The target is an XRE family transcriptional regulator.

Target sequence: MDSASELRERVKTMRRSAMAAALRNINLHVFKSKASAKQLSEYVADRLEVEPIEVRLWLIGEGVPESHVAGLLAVLNENSVWARHQLLPSERLAKAYEEDLYA

Starting binder: NIFSKALKMVKEAKEKGLTKKEFVKMLEKFVKKNESEFRREFGKNPKKYEKLFMFDFVEFFENGSDIEEIEEFL

Co-folded model of the target and the binder:
């Protein structure tokens, strides 16, 4: 795998991690950390008008799609302060993060 | 659930050093064995979501490393 492909895979990993962190945040603030994974996917899916299966596919794939980032931010920002780049980190941000980790 | 089970299959396949081709066959058998559960989960578009499920898990097998981080939410 060349370095461009490695960076793209790192971005995908960061986006999946951000999606998981978003669900953890919702669980904390909406469900007092008591919701199941199923309840979380159903809650987000209902709010974003998608099927719950899509939310679970986001966790395996590339995180929240760009078409739904605004909707997910609205949900998160009912109880938190989230910015777009926290859900969709760029390749530039991913590269900077890795340089800090290994510097 | 089918997502948690498939993720465990990724973990086991990576530990055993399976090739992509071997993992695809393993995942195809899993989908066929669990056809009724997939229909229940995928609702009105079972073929579409089955295809996405297969694609995403194969890509994750080849390139993913964050099993434990996402497992909690599946």
């Amino acid at each position: 795998m060349d370095s461009a492909s490695e960076l793209r895979e790192r971005v995908k990993t960061m986006r999946r991690s951000a999606m998981a962190a978003a669900l953890r945040n919702i669980n904390l603030h909406v469900f007092k950390s008591k919701a199941s994974a199923k309840q979380l996917s159903e809650y987000v899916a209902d709010r974003l008008e998608v099927e719950p299966i899509e939310v679970r596919l986001w966790l395996i794939g590339e995180g929240v799609p760009e078409s739904h980032v605004a909707g997910l931010l609205a949900v998160l920002n009912e109880n938190s302060v989230w910015a777009r780049h926290q859900l969709l980190p760029s390749e530039r941000l991913a590269k900077a993060y890795e340089e800090d980790l290994y510097a | 659930n089918i997502f948690s089970k498939a993720l465990k299959m990724v973990k086991e396949a990576k530990e055993k050093g399976l090739t992509k081709k071997e993992f695809v066959k393993m995942l195809e058998k899993f989908v066929k064995k669990n056809e009724s559960e997939f229909r229940r989960e995928f609702g009105k578009n079972p073929k579409k979501y089955e295809k996405l499920f297969m694609f995403d898990f194969v890509e994750f097998f080849e390139n993913g490393s964050d099993i434990e981080e996402i497992e909690e939410f599946l």

All structures and changes in binding described here were predicted, not measured.

The first variant put lysine in place of the binder's Arg39, isoleucine in place of Val58 and arginine in place of Glu59. Only Glu59 was steadily near the target, beside its like-charged Glu9. According to the structural model, these edits left binding about the same, so they were dropped. Arg59 lay near the target's Lys12, apparently trading one repulsion for another.

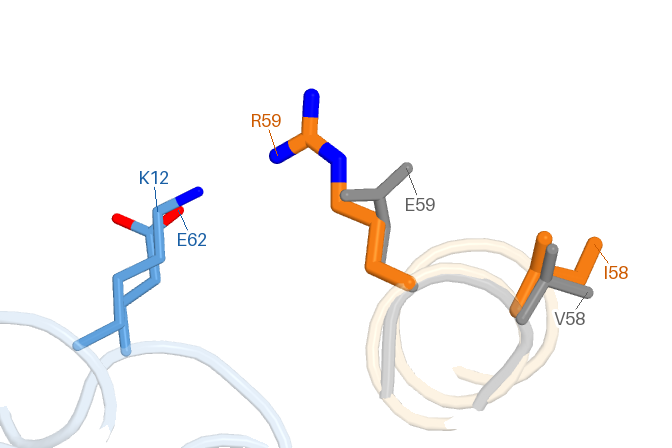
Arg59 and Ile58 with the target's Lys12 and Glu62, with old side chains gray, new ones orange and target residues blue. These views use one predicted model apiece and draw its polar contacts as dashes; the text counts only contacts that most of the models share.

Next came methionine in place of Phe3, asparagine in place of Phe57 and leucine in place of Ile70. Phe3 had rested against the target's Ile53, Arg56, Leu57 and Ile60, and the other two against Ile60. Introducing these edits decreased predicted affinity. Met3 kept the same partners, Leu70 shifted to the target's Arg16 and Leu59, and Asn57 only grazed Ile60. Poorer nonpolar cover for Ile60 may explain the loss.

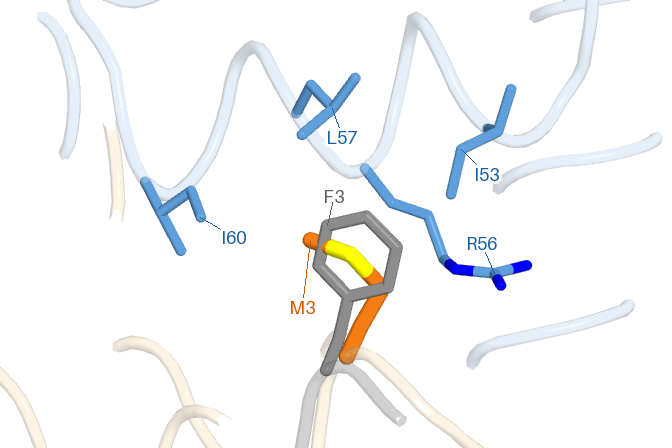
Met3 with the target's Ile53, Arg56, Leu57 and Ile60.

Another variant had leucine in place of Phe57, arginine in place of Asn63 and arginine in place of Ile70. Asn63 had touched the target's Glu9, and the others its Ile60. With these edits, the modelled binder held the target far more loosely. Leu57 and Arg63 kept their predecessors' contacts. Arg70 hydrogen-bonded to the target's Ser17 and Arg16 backbone, but brought positive charge up against Arg16, a likely penalty.

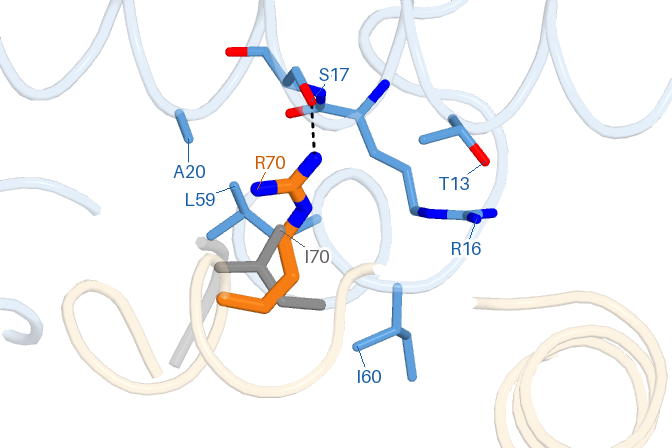
Arg70 with the target's Thr13, Arg16, Ser17, Ala20, Leu59 and Ile60.

Tyrosine in place of Phe53, leucine in place of Phe57 and histidine in place of Glu69 followed. Phe53 had brushed the target's Leu57, Phe57 had met Ile60, and Glu69 had hydrogen-bonded to Ser17. This variant was predicted to perform far worse than the best design so far, still the starting binder. The model could not place it reliably, so no contacts explain the drop.

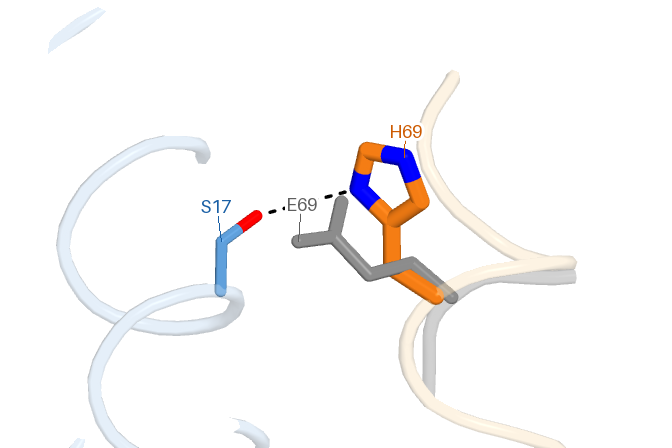
His69 with the target's Ser17.

Two edits in the binder's third helix placed arginine in place of Glu59, near the target's Glu9, and leucine in place of Phe60, which lay against its Arg16. According to the model, the pair increased binding, and this became the best design so far. Arg59 formed a salt bridge with the target's Glu62, though still near Lys12, and Leu60 reached both Arg16 and Ile60. Arg59 had brought no gain in its earlier company, so the benefit may depend on Leu60 or on the combination.

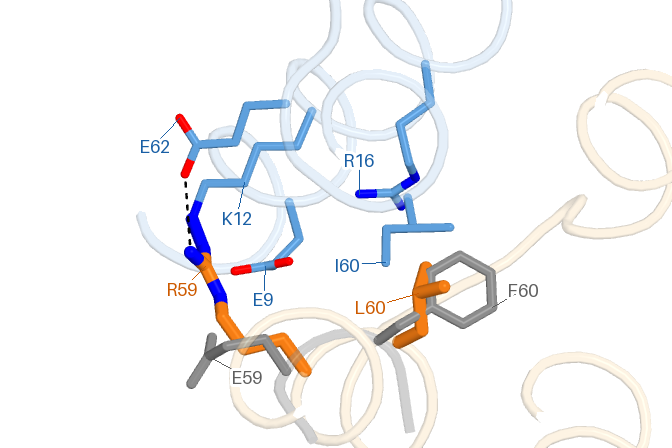
Arg59 and Leu60 with the target's Glu9, Lys12, Arg16, Ile60 and Glu62.

On that background came alanine in place of Glu41, which formed a salt bridge with the target's Arg56, and alanine in place of Asp56, which touched its Ile60 and Gly61. Introducing them lowered predicted affinity. Ala41 only brushed the target's Ile53, while Ala56 still met Ile60. The missing salt bridge is a plausible cause, though it was not isolated.

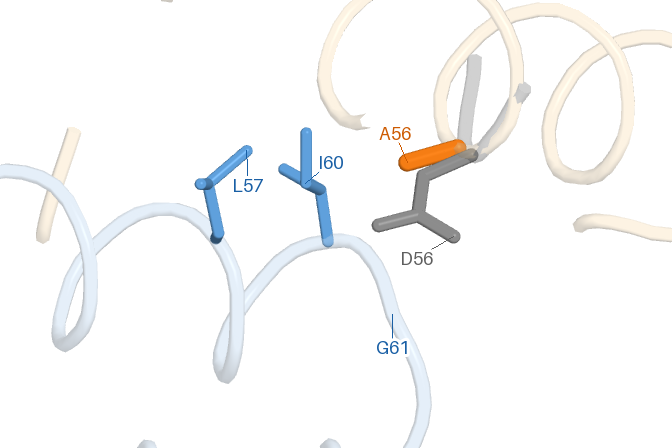
Ala56 with the target's Leu57, Ile60 and Gly61.

The next variant carried lysine in place of Phe3, alanine in place of Asp56 and leucine in place of Phe57. All had touched the target's Ile60, with Phe3 also covering Ile53, Arg56 and Leu57. The resulting binder was predicted to bind far more loosely, and had no dependable pose. Lys3 is the natural suspect, since it would put a positive charge on a greasy patch beside the target's Arg56.

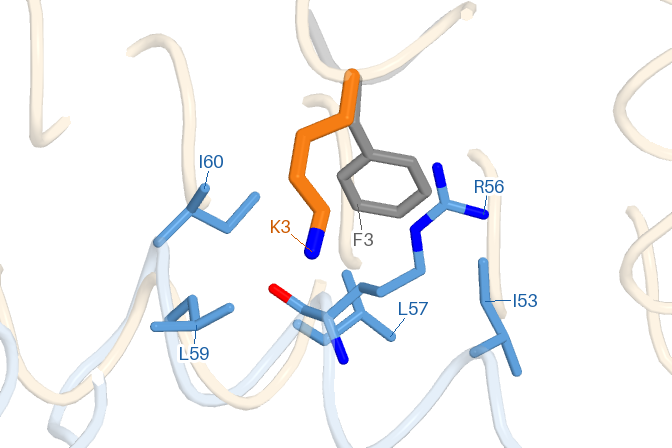
Lys3, laid onto the earlier design's pose, with the target's Ile53, Arg56, Leu57, Leu59 and Ile60.

Lysine in place of Glu15 was paired with tyrosine in place of Phe73. Glu15 had no lasting target contact, whereas Phe73 nestled among the target's Ala20, Leu23, Arg24, Leu40 and Leu59. In the prediction, this variant performed on par with the best design so far and was set aside. Tyr73 kept the same neighbors, suggesting room for a hydroxyl, although the binder's Glu72 lost its salt bridge to Arg24.

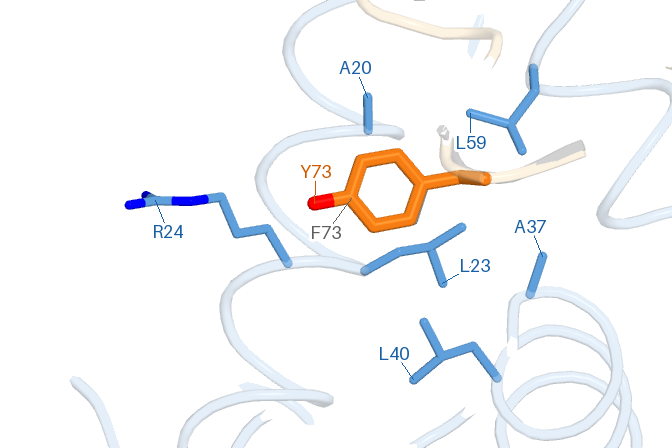
Tyr73 with the target's Ala20, Leu23, Arg24, Ala37, Leu40 and Leu59.

Then came serine in place of Phe42, leucine in place of Phe57 and histidine in place of Arg59. The old residues had touched the target's Ile53, its Ile60, and its Lys12 and Glu62, respectively. The model showed binding essentially unaffected, and the edits were not kept. Ser42 made little contact, but the binder's Phe38 now met Ile53, perhaps compensating. His59 hydrogen-bonded to the target's Glu9. The binder's Leu57 still covered Ile60, so that edit probably did not cause the earlier large losses by itself.

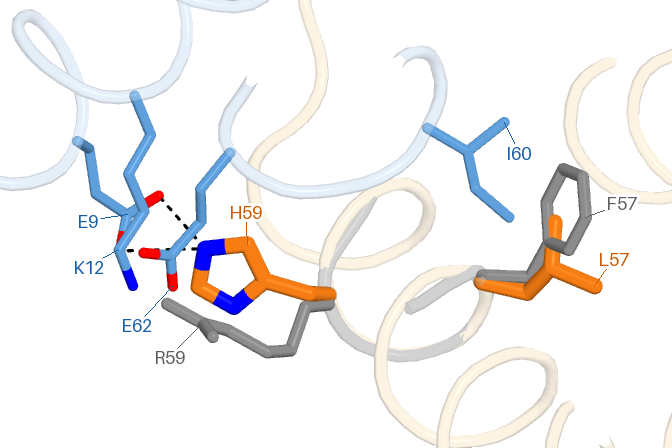
His59 and Leu57 with the target's Glu9, Lys12, Ile60 and Glu62.

A further variant used tyrosine in place of Asn1, leucine in place of Phe53 and tryptophan in place of Glu72. Asn1 had hydrogen-bonded to the target's Arg56, Phe53 had grazed Leu57 and Ile60, and Glu72 had paired with Arg24. Introducing these edits sharply decreased predicted affinity and left the pose uncertain. Removing polar partners of the arginines may have hurt, as may disturbing the binder's own packing around Phe53.

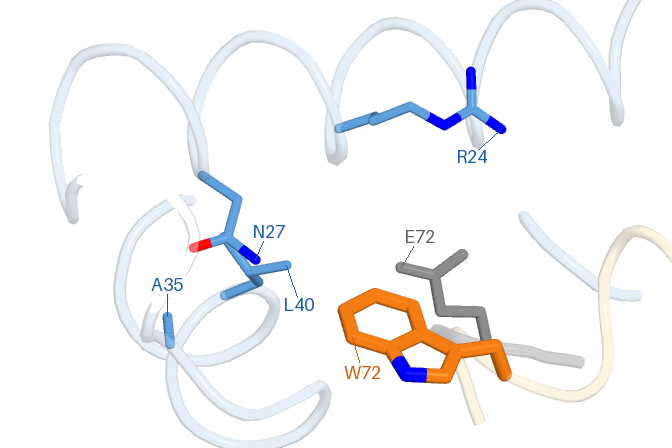
Trp72 with the target's Arg24, Asn27, Ala35 and Leu40.

Next were tyrosine in place of Glu41, glycine in place of Asp56 and phenylalanine in place of Leu60. Glu41 had paired with the target's Arg56, Asp56 had touched Ile60 and Gly61, and Leu60 had met Arg16 and Ile60. So edited, the binder was expected to bind more loosely. Tyr41 lay against the target's Ile53 with no salt bridge, Gly56 hardly reached Ile60, and Phe60 kept leucine's partners. Losing Glu41 again may have mattered, and glycine also tends to destabilize helices.

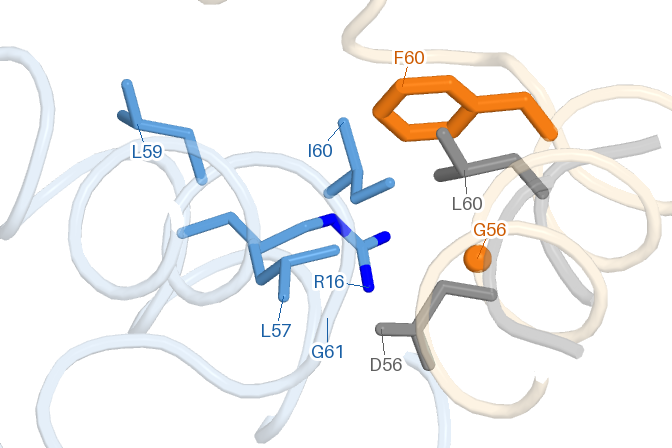
Phe60 and Gly56 with the target's Arg16, Leu57, Leu59, Ile60 and Gly61.

Arginine in place of Tyr49 was then combined with tyrosine in place of Phe73. Tyr49 had spanned the target's Glu51, Ile53, Glu54 and Leu57, hydrogen-bonding to Glu54, while Phe73 filled the site around Leu23 and Leu40. The variant's predicted performance matched the best design so far, which stayed unchanged. Arg49 formed salt bridges with both glutamates and still touched Leu57, so charge pairing may have offset lost ring packing. Tyr73 stayed in its site but no longer met Leu59.

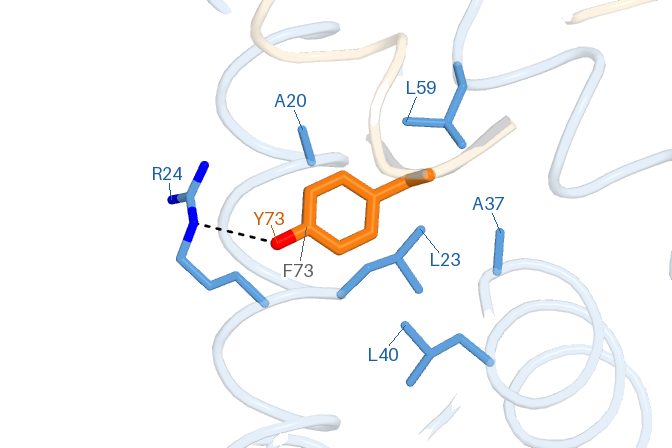
Tyr73 with the target's Ala20, Leu23, Arg24, Ala37, Leu40 and Leu59.

Another variant brought tyrosine in place of Pro46, leucine in place of Glu50 and phenylalanine in place of Asn63. Only Asn63, in a loop, had steadily touched the target, at Met1 and Glu9. According to the model, these edits increased binding, and all were carried forward. Phe63 met the same residues, presumably burying more surface. Tyr46 and Leu50 made no steady target contact, but could have helped through the binder's third helix.

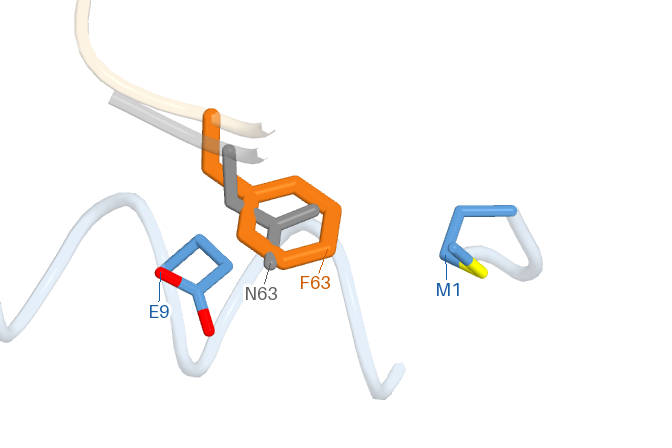
Phe63 with the target's Met1 and Glu9.

That design then received arginine in place of Phe3, phenylalanine in place of Leu52 and glutamate in place of Leu60. Phe3 had covered the target's patch from Ile53 to Ile60, Leu52 had touched Leu57, and Leu60 had met Arg16 and Ile60. Introducing the edits greatly decreased predicted affinity, and no trustworthy pose emerged. Arg3 and Glu60 would both bring charge to largely nonpolar contacts, which is probably costly.

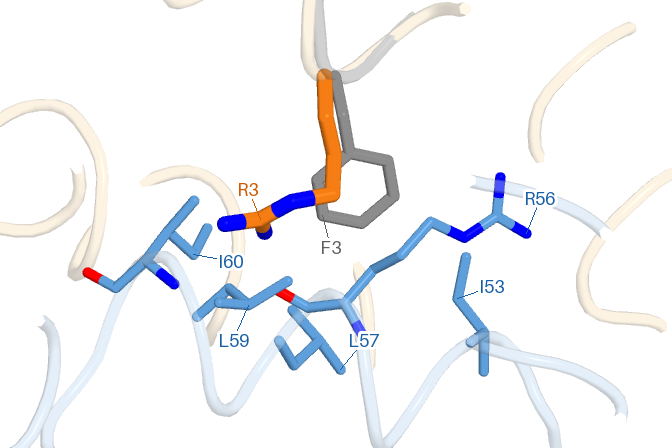
Arg3, laid onto the earlier design's pose, with the target's Ile53, Arg56, Leu57, Leu59 and Ile60.

Lysine in place of Tyr49 came with aspartate in place of Leu74. Tyr49 had hydrogen-bonded to the target's Glu51 and lain across Ile53, Glu54 and Leu57, while the terminal Leu74 leaned on Arg56, Leu59 and Ile60. This binder was predicted to bind much more loosely, without a reliable pose. Since arginine had been tolerated at position 49, the likelier problem is aspartate against the target's Leu59 and Ile60.

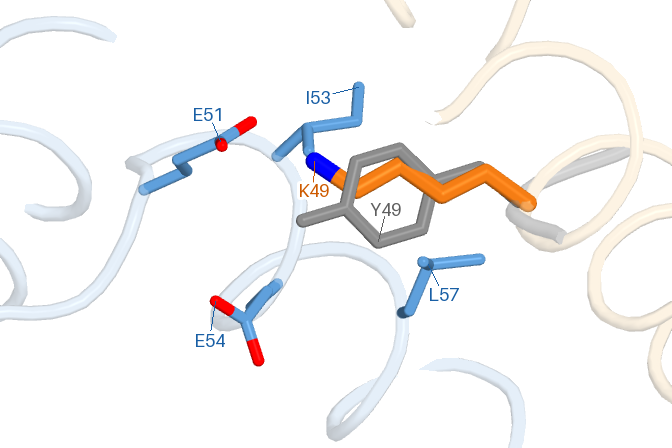
Lys49, laid onto the earlier design's pose, with the target's Glu51, Ile53, Glu54 and Leu57.

Glutamine in place of Asp56 and lysine in place of Phe57 altered neighbors that both touched the target's Ile60, with Asp56 also meeting Gly61. In the model, the variant performed far worse than the best design so far. Gln56 kept those contacts and added a hydrogen bond to the backbone of the target's Leu57, but Lys57 scarcely reached Ile60. Together with the asparagine and leucine results, this suggests position 57 needs a hydrophobic side chain.

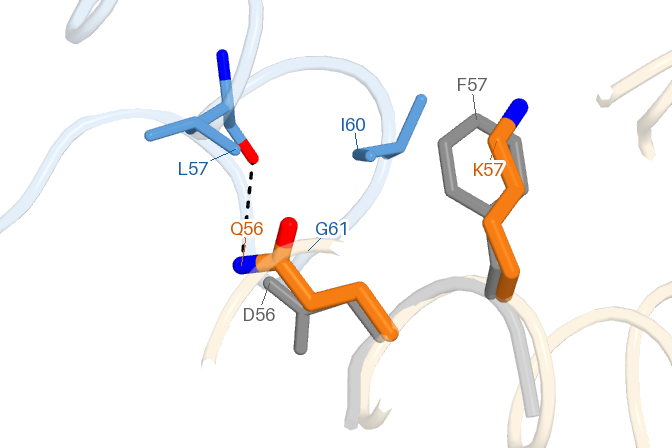
Gln56 and Lys57 with the target's Leu57, Ile60 and Gly61.

Then came alanine in place of Asp56, proline in place of Gly64 and tyrosine in place of Phe73. Asp56 had touched the target's Ile60 and Gly61, Gly64 had brushed Arg16, and Phe73 had occupied the site around Leu23 and Leu40. The structural model indicated increased binding, making this the best design so far. Ala56 kept Ile60, Tyr73 held its site, and Pro64 had no steady contact, while the binder's Arg59 gained hydrogen bonds to the target's Thr13 and Glu9 backbone. Neither Ala56 nor Tyr73 had featured in a gain before, so loop stiffening by proline may have contributed, but no variant isolated it.

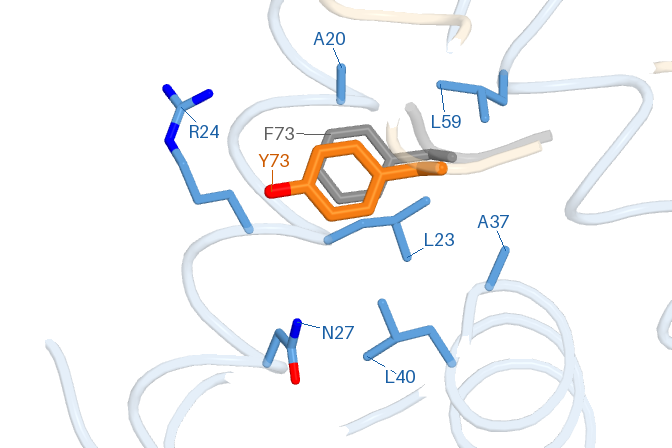
Tyr73 with the target's Ala20, Leu23, Arg24, Asn27, Ala37, Leu40 and Leu59.

Histidine in place of Arg59 was tried with serine in place of Glu69. Arg59 now formed a salt bridge with the target's Glu9, touched Lys12 and hydrogen-bonded to Thr13, while Glu69 only skimmed Ser17 and Ala20. Introducing these edits decreased predicted affinity. His59 hydrogen-bonded to Glu9 and Arg16 but lacked the salt bridge and Thr13 bond, and Ser69 made little contact. Histidine had been tolerated earlier, so arginine's newer contacts may have raised the cost, or Ser69 may be responsible.

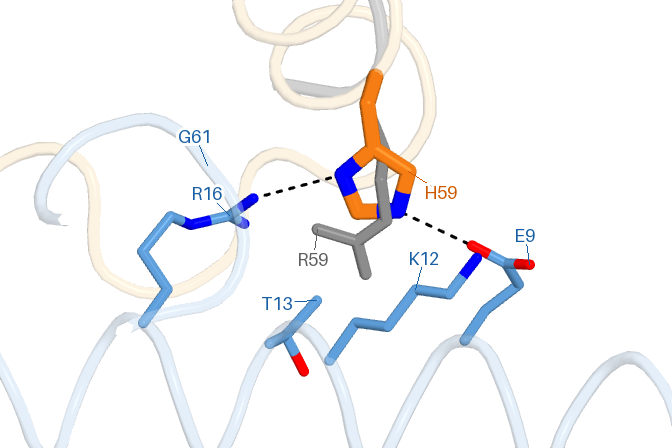
His59 with the target's Glu9, Lys12, Thr13, Arg16 and Gly61.

The best design overall therefore carried Tyr46, Leu50, Ala56, Arg59, Leu60, Phe63, Pro64 and Tyr73. It was predicted to bind far better than the starting binder, with a confidently modelled interface.

Final binder: NIFSKALKMVKEAKEKGLTKKEFVKMLEKFVKKNESEFRREFGKNYKKYLKLFMFAFVRLFEFPSDIEEIEEYL

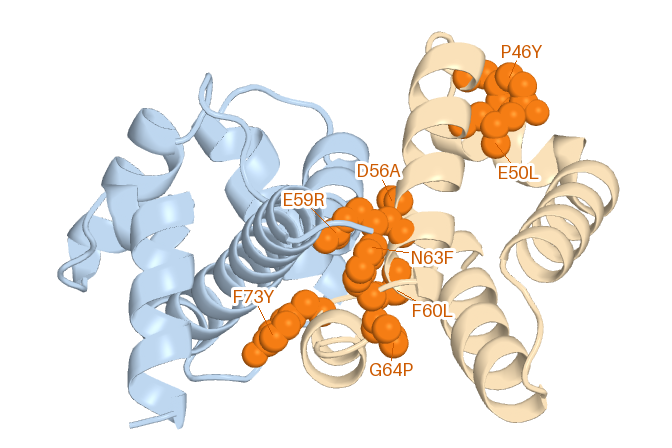
The final complex, with the target pale blue, the binder pale orange and side chains that differ from the start as orange spheres.

Above all, the predictions favor nonpolar cover for the target's Ile53, Leu57, Leu59 and Ile60. The binder supplies it through Phe3, Leu52, Phe57, Ile70 and Leu74, with a small alanine sufficing at position 56. An aromatic ring at position 73, either phenylalanine or tyrosine, suits the site around the target's Ala20, Leu23, Arg24 and Leu40.

At the rim, the predictions favor tyrosine or arginine at binder position 49 facing the target's Glu51 and Glu54, Arg59 facing Glu9 and Thr13, and Asp66 facing Arg16 and Ser17. Leu60, Phe63 and Pro64 each arrived with a predicted gain, and Glu41 seems worth keeping, although its salt bridge was absent from the final model. The main things to avoid are charge at binder positions 3, 57, 60, 70 and 74, and a polar residue at 57. Every such variant was predicted to bind worse, though each also carried other edits.